# Redesigning a nanobody against a Poribacteria DUF4878 protein

The target is a DUF4878 domain-containing protein from a Poribacteria bacterium: MKPRYAILTILLLVACLNRNTPQAVTEDFIYNYYKLANQEAALQLTSGLATEMLEAEIGRLQEVRAPGDPAPEMPKMEYKQTGKETSSEVENVTHVLFNYQLTIKNRGGKTTHTRKVVITTENIDGQWKVVNFDEY

The starting binder is a nanobody (VHH): QVQLVESGGGLVQAGGSLRLSCAASGYVNSILTMGWYRQAPGKERELVAGISFSSGTSYYADSVKGRFTISRDNAKNTVYLQMNSLKPEDTAVYYCAALARSENASRYWGQGTQVTVSS

Backbone model:
Amino acid sequence: MKPRYAILTILLLVACLNRNTPQAVTEDFIYNYYKLANQEAALQLTSGLATEMLEAEIGRLQEVRAPGDPAPEMPKMEYKQTGKETSSEVENVTHVLFNYQLTIKNRGGKTTHTRKVVITTENIDGQWKVVNFDEY
Amino acid sequence: QVQLVESGGGLVQAGGSLRLSCAASGYVNSILTMGWYRQAPGKERELVAGISFSSGTSYYADSVKGRFTISRDNAKNTVYLQMNSLKPEDTAVYYCAALARSENASRYWGQGTQVTVSS
Repeated sequence: MKPRYAILTILLLVACLNRNTPQAVTEDFIYNYYKLANQEAALQLTSGLATEMLEAEIGRLQEVRAPGDPAPEMPKMEYKQTGKETSSEVENVTHVLFNYQLTIKNRGGKTTHTRKVVITTENIDGQWKVVNFDEY
Repeated sequence: QVQLVESGGGLVQAGGSLRLSCAASGYVNSILTMGWYRQAPGKERELVAGISFSSGTSYYADSVKGRFTISRDNAKNTVYLQMNSLKPEDTAVYYCAALARSENASRYWGQGTQVTVSS
């Protein structure tokens, strides 16, 4: 392989490992927030409105949980990306939106509910962040 | 659908100030950004200022930095453009614009408001 092709191959490998992309940040957010129900870890991936929403949620959870209470049983959660859209206002503002379907099973898996969520990402000072998420 | 209504344009002397307002209605929870574009006679429409509704980040064209300030009132779904130290070259029709996330991202425009800066 000539050196020019080796350089291209290395760039593709680095792109696959790069977690500072709209896709990667969204995957990390949905895994932490929806799959693991880990609001604190998800918070690290957010900015703007999404941060405000998670901070409020964390505050509410701290009010209802006493120290030593058992952790609530987590519902089974599965998710599937159903779409992606890129929207730009100008050269400096780009939003990348990801549509997901969530499948939620209650305890024992006897009841299945579906929800749709739109995850909105924006580049803020060189970092892709989840800036909003809406369920519908 | 998002609807945008501008106000606040008019005639002003060079060095003066105007405040434009743009009220959004309809599916306002879908708004990603709002901002202002302008178009002078014989020129292309150009961005003046914008604000991200999700992050609060503001953006300005170089020609207006330090003179114009964009802000928003979240309770009223309204953005404002405070235009200070106006120059004759700021004369244009100013359009409010919104980028919204619906099933497909869509750009919406207001009707435009005339700003005229006299020498």

The site is mostly a surface of β-strands, where the target's acidic Glu85, Glu89, Glu122 and Asp134 lie among the hydrophobic Val93, Leu97 and Val131, with Leu49 on a nearby helix. The nanobody meets it with its three binding loops, CDR1 to CDR3, and with framework residue Tyr37. Numbering is sequential along each chain and follows no antibody scheme.

All structures and effects on binding are a prediction model's presumably reasonable guesses, not measurements. Each mutant is built on and compared with the working design, meaning the best so far.

Mutant 1. S102E, in CDR3, is disfavored by the calculation. Ser102 only grazes the target's Glu85, and with glutamate there the model finds no reliable pose. Repulsion between the two carboxylates is conceivable in this background, but there are no new contacts against which to check the idea. The starting sequence remains the working design.

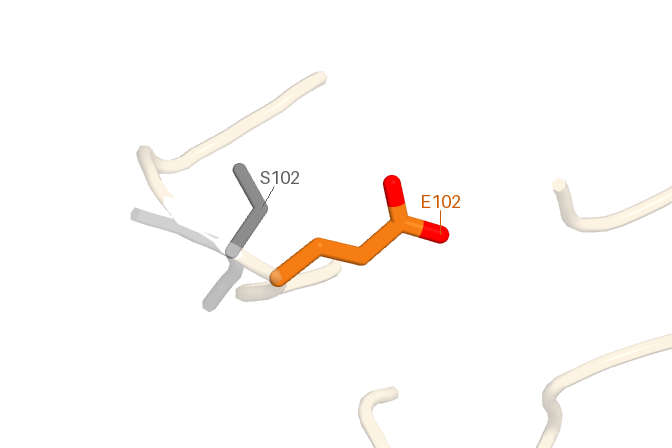
S102E, with the old side chain gray and the new one orange; target residues, blue in close-ups, are too distant to be drawn here. Each close-up shows one of several predicted models, with close polar atoms joined by dashes; the text follows the consensus of the predictions, so the two can differ.

Mutant 2. L32F in CDR1 with S55A in CDR2 is predicted to impair binding severely. Leu32 rests against the target's His95, while Ser55 hydrogen-bonds to the target's Glu122. Phenylalanine may be too bulky, and alanine has no hydroxyl to offer, but the mutant cannot be placed with confidence and the two effects cannot be separated. Both substitutions are dropped.

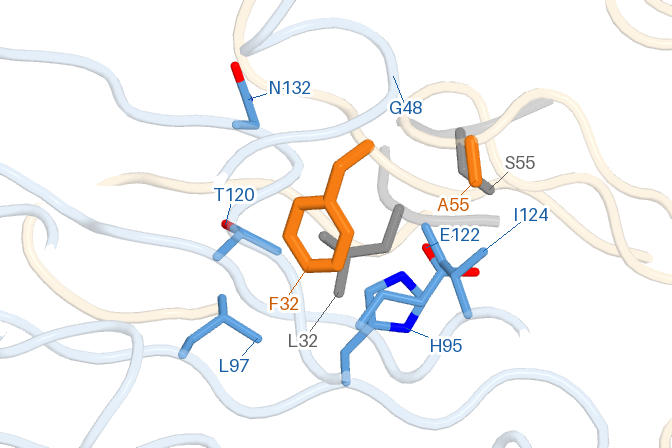
L32F and S55A, with target residues including His95, Thr120 and Glu122.

Mutant 3. S102E with A105F, both in CDR3, is far superior by the score. Ala105 offers a backbone hydrogen bond to the target's Glu85. Phe105 keeps that bond and also lies against Glu85, Thr86, Ser87, His95, Val96 and Leu97, spanning two target strands. Glu102 leaves Glu85 and merely brushes the target's Val118 and Tyr136.

The pose shifts as well. The binder's Leu32 reaches the target's Thr120, and its Thr33 and Tyr37 reach the target's Glu91, while CDR2 gives up hydrogen bonds from Ser54 to the target's Leu49 and from Ser55 to Glu122. Since S102E alone is disfavored, the gain points to the phenylalanine, at least in this pairing. Both substitutions enter the working design.

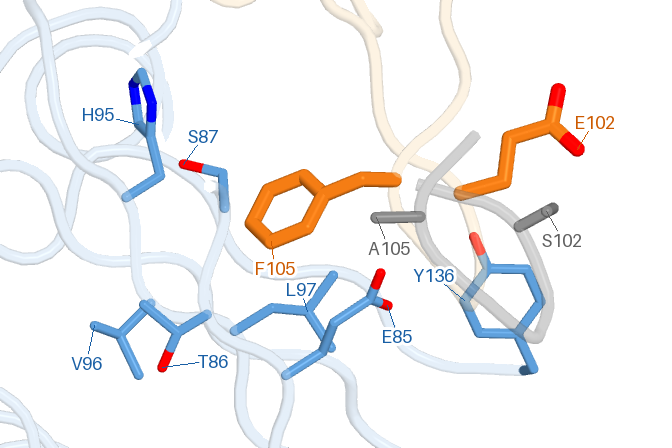
A105F and S102E, with target residues including Glu85, Ser87, His95, Leu97 and Tyr136.

Mutant 4. N29R, in CDR1, is predicted to stabilize the complex. Arg29 retains the backbone hydrogen bond to the target's Asn132 but loses the packing that Asn29 has against the target's Leu49. Elsewhere, the binder's Thr33 moves its hydrogen bond from the target's Glu91 to Glu89, Tyr59 settles against that same Glu89, and Ser55 regains the target's Glu122. The arginine's own contacts do not explain the gain, which may come from these adjustments. N29R is carried forward.

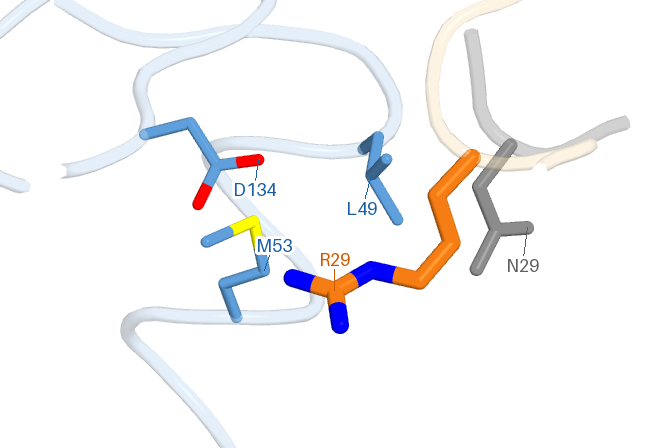
N29R, with the target's Leu49, Met53 and Asp134.

Mutant 5. F105N, in CDR3, makes the nanobody much less likely to bind, by the model. The ring's broad contact shrinks to a light touch on the target's Thr86 and Ser87, and the backbone bond to Glu85 goes. The pose shifts, costing the binder's Leu32 its packing on the target's Thr120, among other losses. A small polar amide apparently cannot cover this patch as a large nonpolar side chain does. Phe105 stays.

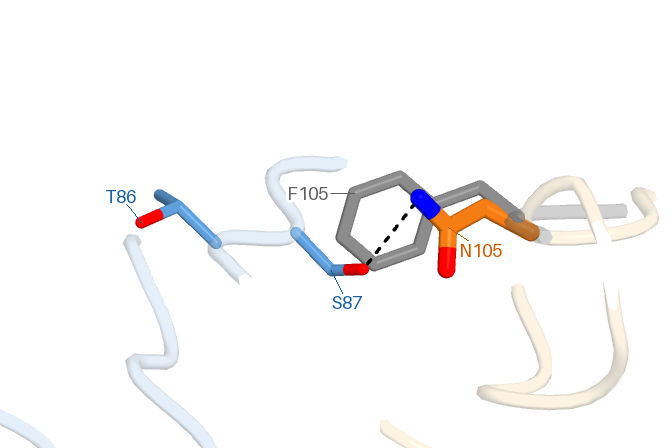
F105N, with the old binder laid onto the new pose beside the target's Thr86 and Ser87.

Mutant 6. R101Q, in CDR3, is predicted to improve binding. Arg101 forms a salt bridge with the target's Asp134, hydrogen-bonds to Asn132 and lies against Leu97 and Asn132. Gln101 instead packs against the target's Val118 and Asn132, and hydrogen-bonds to both the backbone and side chain of Thr120. The binder's Phe105 now reaches that threonine too, although Asn104 loses a bond to the target's Glu85. The shorter, neutral amide seems to fit the strand well enough to outweigh a salt bridge, and it joins the working design.

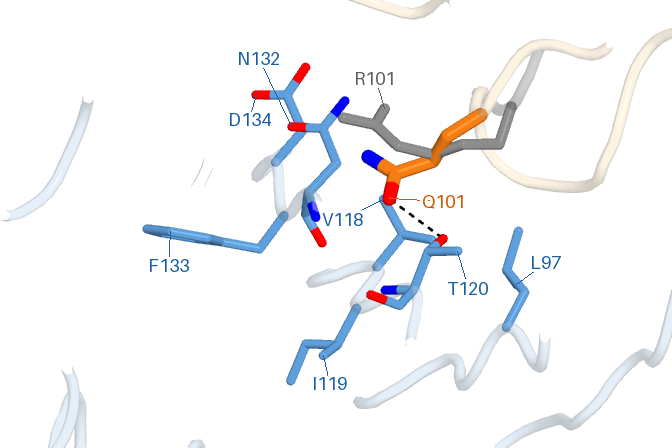
R101Q, with target residues including Val118, Thr120, Asn132 and Asp134.

Mutant 7. E103P, in CDR3, leaves predicted binding about the same. Either residue makes a backbone hydrogen bond to the target's Asn99 and leans on its Tyr136, which suggests that the glutamate's charge matters little. The working design keeps Glu103.

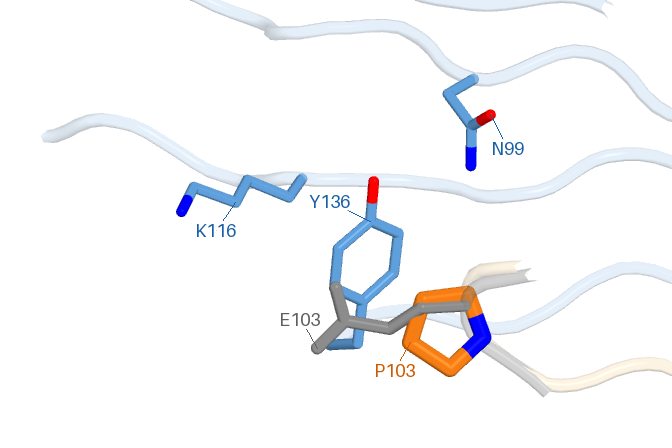
E103P, with the target's Asn99, Lys116 and Tyr136.

Mutant 8. Y59F in CDR2 with N104Y in CDR3 is essentially neutral in the calculation. Phe59 covers the target's Glu89, Val90 and Val93 just as tyrosine does, so the hydroxyl looks dispensable. Tyr104, like Asn104, only skims the target's Glu85, Leu97 and Asn99: a bigger side chain does not automatically pack more closely. Neither substitution is kept.

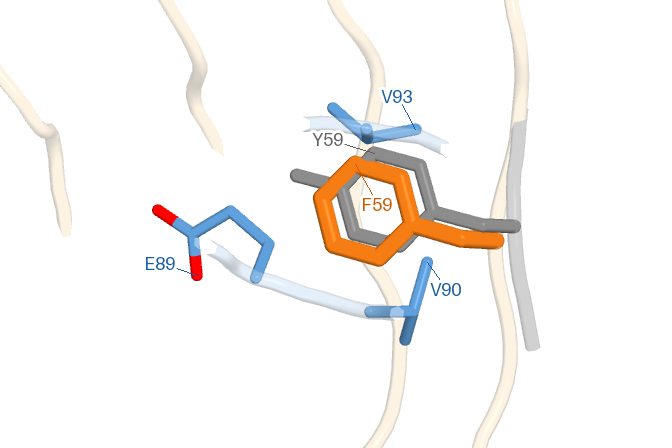
Y59F, with the target's Glu89, Val90 and Val93.

Mutant 9. S54F with Y59M, both in CDR2, is inferior by the score. Phe54 gives up serine's hydrogen bond to the target's Glu122, keeping contact with Val131 and adding Gly48 and Leu49. Met59 touches the target's Val90 and Glu91 but no longer Glu89 or Val93, and the binder's Tyr37 loses its bond to Glu89. The new packing apparently fails to repay these losses, though either substitution could be responsible. Both are discarded.

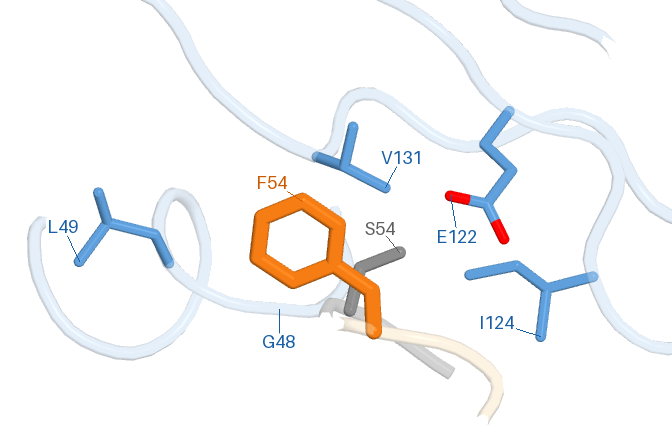
S54F, with target residues including Gly48, Leu49, Glu122 and Val131.

Mutant 10. S55N, in CDR2, scores about level with the working design. Asn55 stays against the target's Ile124 but lacks serine's hydrogen bond to Glu122, while the binder's Gln101 gains packing on the target's Thr120. The lost bond may be expendable because other CDR2 serines also serve that glutamate. Ser55 is retained.

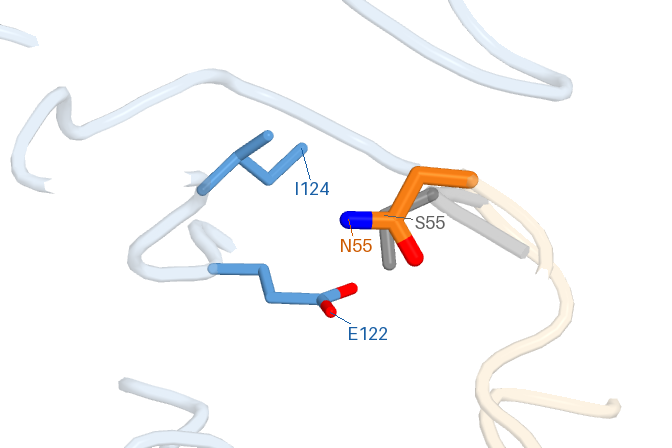
S55N, with the target's Glu122 and Ile124.

Mutant 11. S52H, in CDR2, is neither favored nor disfavored by the calculation. Histidine preserves the hydrogen bond to the target's Glu122 and adds packing against it and Val93. The binder's Arg29 gains contacts with the target's Phe133 and Asp134, but Ser55 loses its bond to Glu122. These changes may roughly cancel, and Ser52 stays.

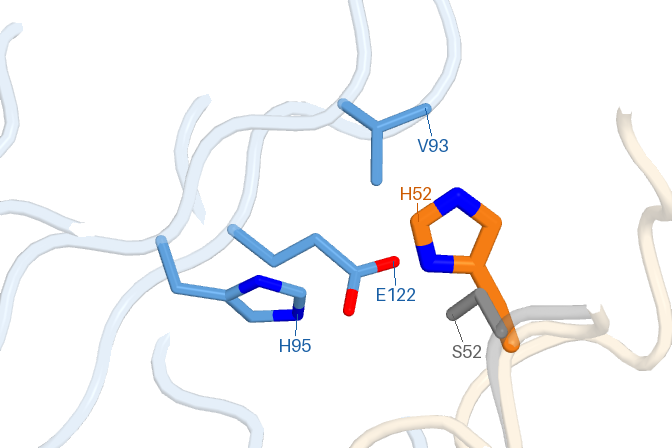
S52H, with the target's Val93, His95 and Glu122.

Mutant 12. S54G, in CDR2, makes little difference to modelled binding. Removing the side chain removes a hydrogen bond to the target's Glu122 and contact with Val131. Glycine instead makes a backbone hydrogen bond to the target's Ser47, which may compensate. The working design is unchanged.

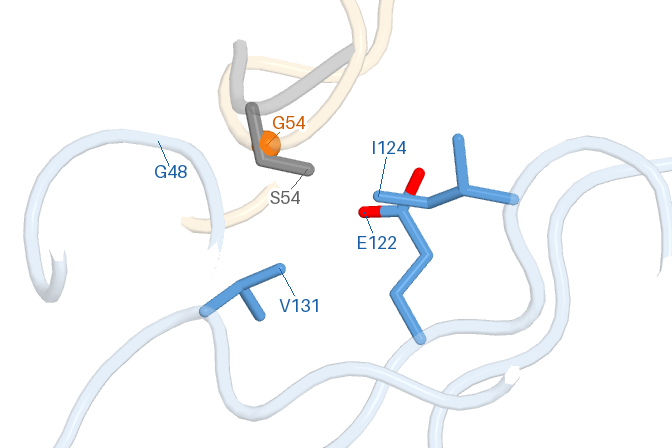
S54G, with the target's Gly48, Glu122, Ile124 and Val131.

Mutant 13. S54N with T57W, both in CDR2, is predicted to destabilize the complex greatly. The nanobody adopts a different pose. Residue 54 leaves the target's Glu122 and Val131 for Asp134 and Tyr136, and where Thr57 hardly reaches the target's Val93, Trp57 lies on its Met53 and Ala56. The larger side chains may not suit the earlier arrangement, but neither is tested alone. Both are rejected.

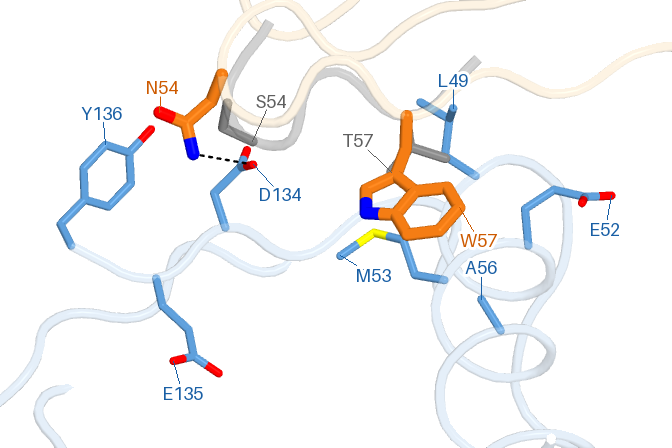
S54N and T57W, with the old binder laid onto the new pose and target residues including Met53, Ala56, Asp134 and Tyr136.

Mutant 14. F105L, in CDR3, is about as likely to bind as the working design, by the model. Leucine keeps the backbone bond to the target's Glu85 and packs against Glu85, Ser87 and Leu97, a smaller footprint than the ring's. Set beside alanine and asparagine, this suggests that the position needs hydrophobic bulk, which need not be aromatic. Phe105 remains.

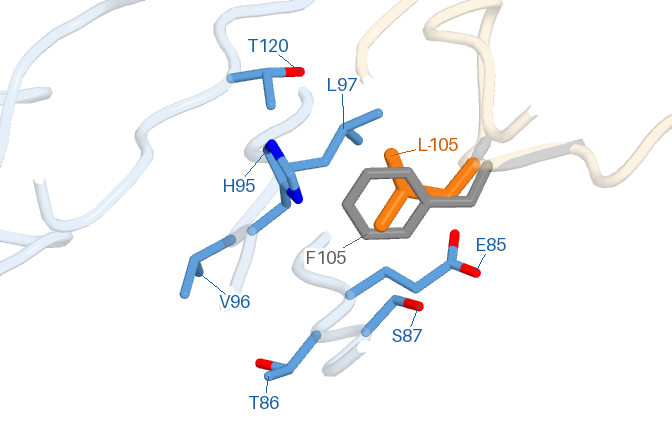
F105L, with target residues including Glu85, Ser87, His95 and Leu97.

Mutant 15. S55R, in CDR2, is strongly disfavored by the calculation. Arginine keeps contact with the target's Ile124 and exchanges the hydrogen bond to Glu122 for a salt bridge with Asp125. Asparagine loses the same bond without penalty, so the contacts alone do not explain the drop. Fitting a long, charged side chain here may be costly. Ser55 is kept.

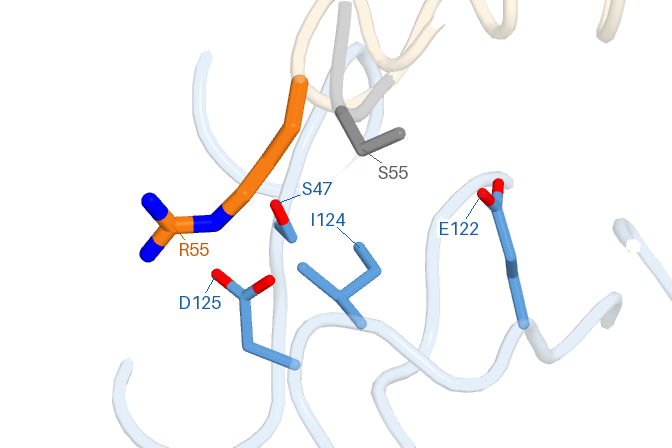
S55R, with the target's Ser47, Glu122, Ile124 and Asp125.

The best design overall is mutant 6, which carries N29R, R101Q, S102E and A105F and is predicted to bind far better than the start: QVQLVESGGGLVQAGGSLRLSCAASGYVRSILTMGWYRQAPGKERELVAGISFSSGTSYYADSVKGRFTISRDNAKNTVYLQMNSLKPEDTAVYYCAALAQEENFSRYWGQGTQVTVSS

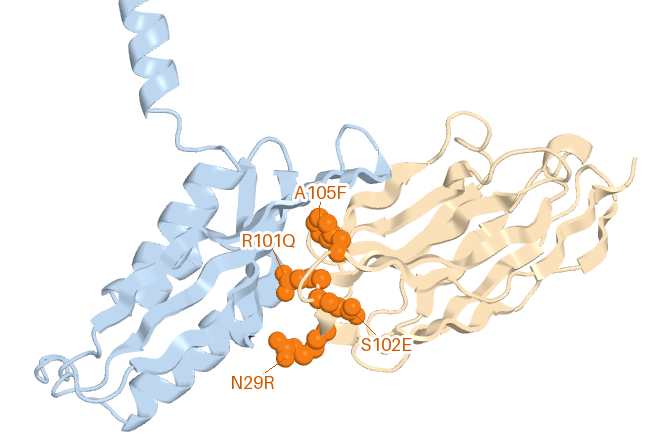
The final complex, with the target pale blue, the binder pale orange and the side chains changed by N29R, R101Q, S102E and A105F as orange spheres.

Against this target, the predictions favor above all a large hydrophobic residue at binder position 105, phenylalanine or leucine, lying across the strands that bear the target's Ser87 and Leu97. At binder position 101 they prefer glutamine, bonded to the target's Thr120, over a salt-bridging arginine. The binder's Arg29 is favored for less clear reasons, and its Glu102 is carried along with no demonstrated benefit of its own.

Around this core, the favored design meets the target's Glu89 with Thr33, Tyr37 and Arg107, and the target's Glu122 with serines 52, 54 and 55. Each serine tolerates a suitable single replacement: histidine, glycine and asparagine, respectively. Tyrosine or phenylalanine at binder position 59 covers the target's Val90 and Val93.

The predictions argue against a small polar residue at 105, arginine at 55 and S102E on its own, and against the pairs L32F with S55A, S54F with Y59M, and S54N with T57W. Although the site is acidic, they tend to reward close packing and well-placed neutral hydrogen bonds more than extra salt bridges.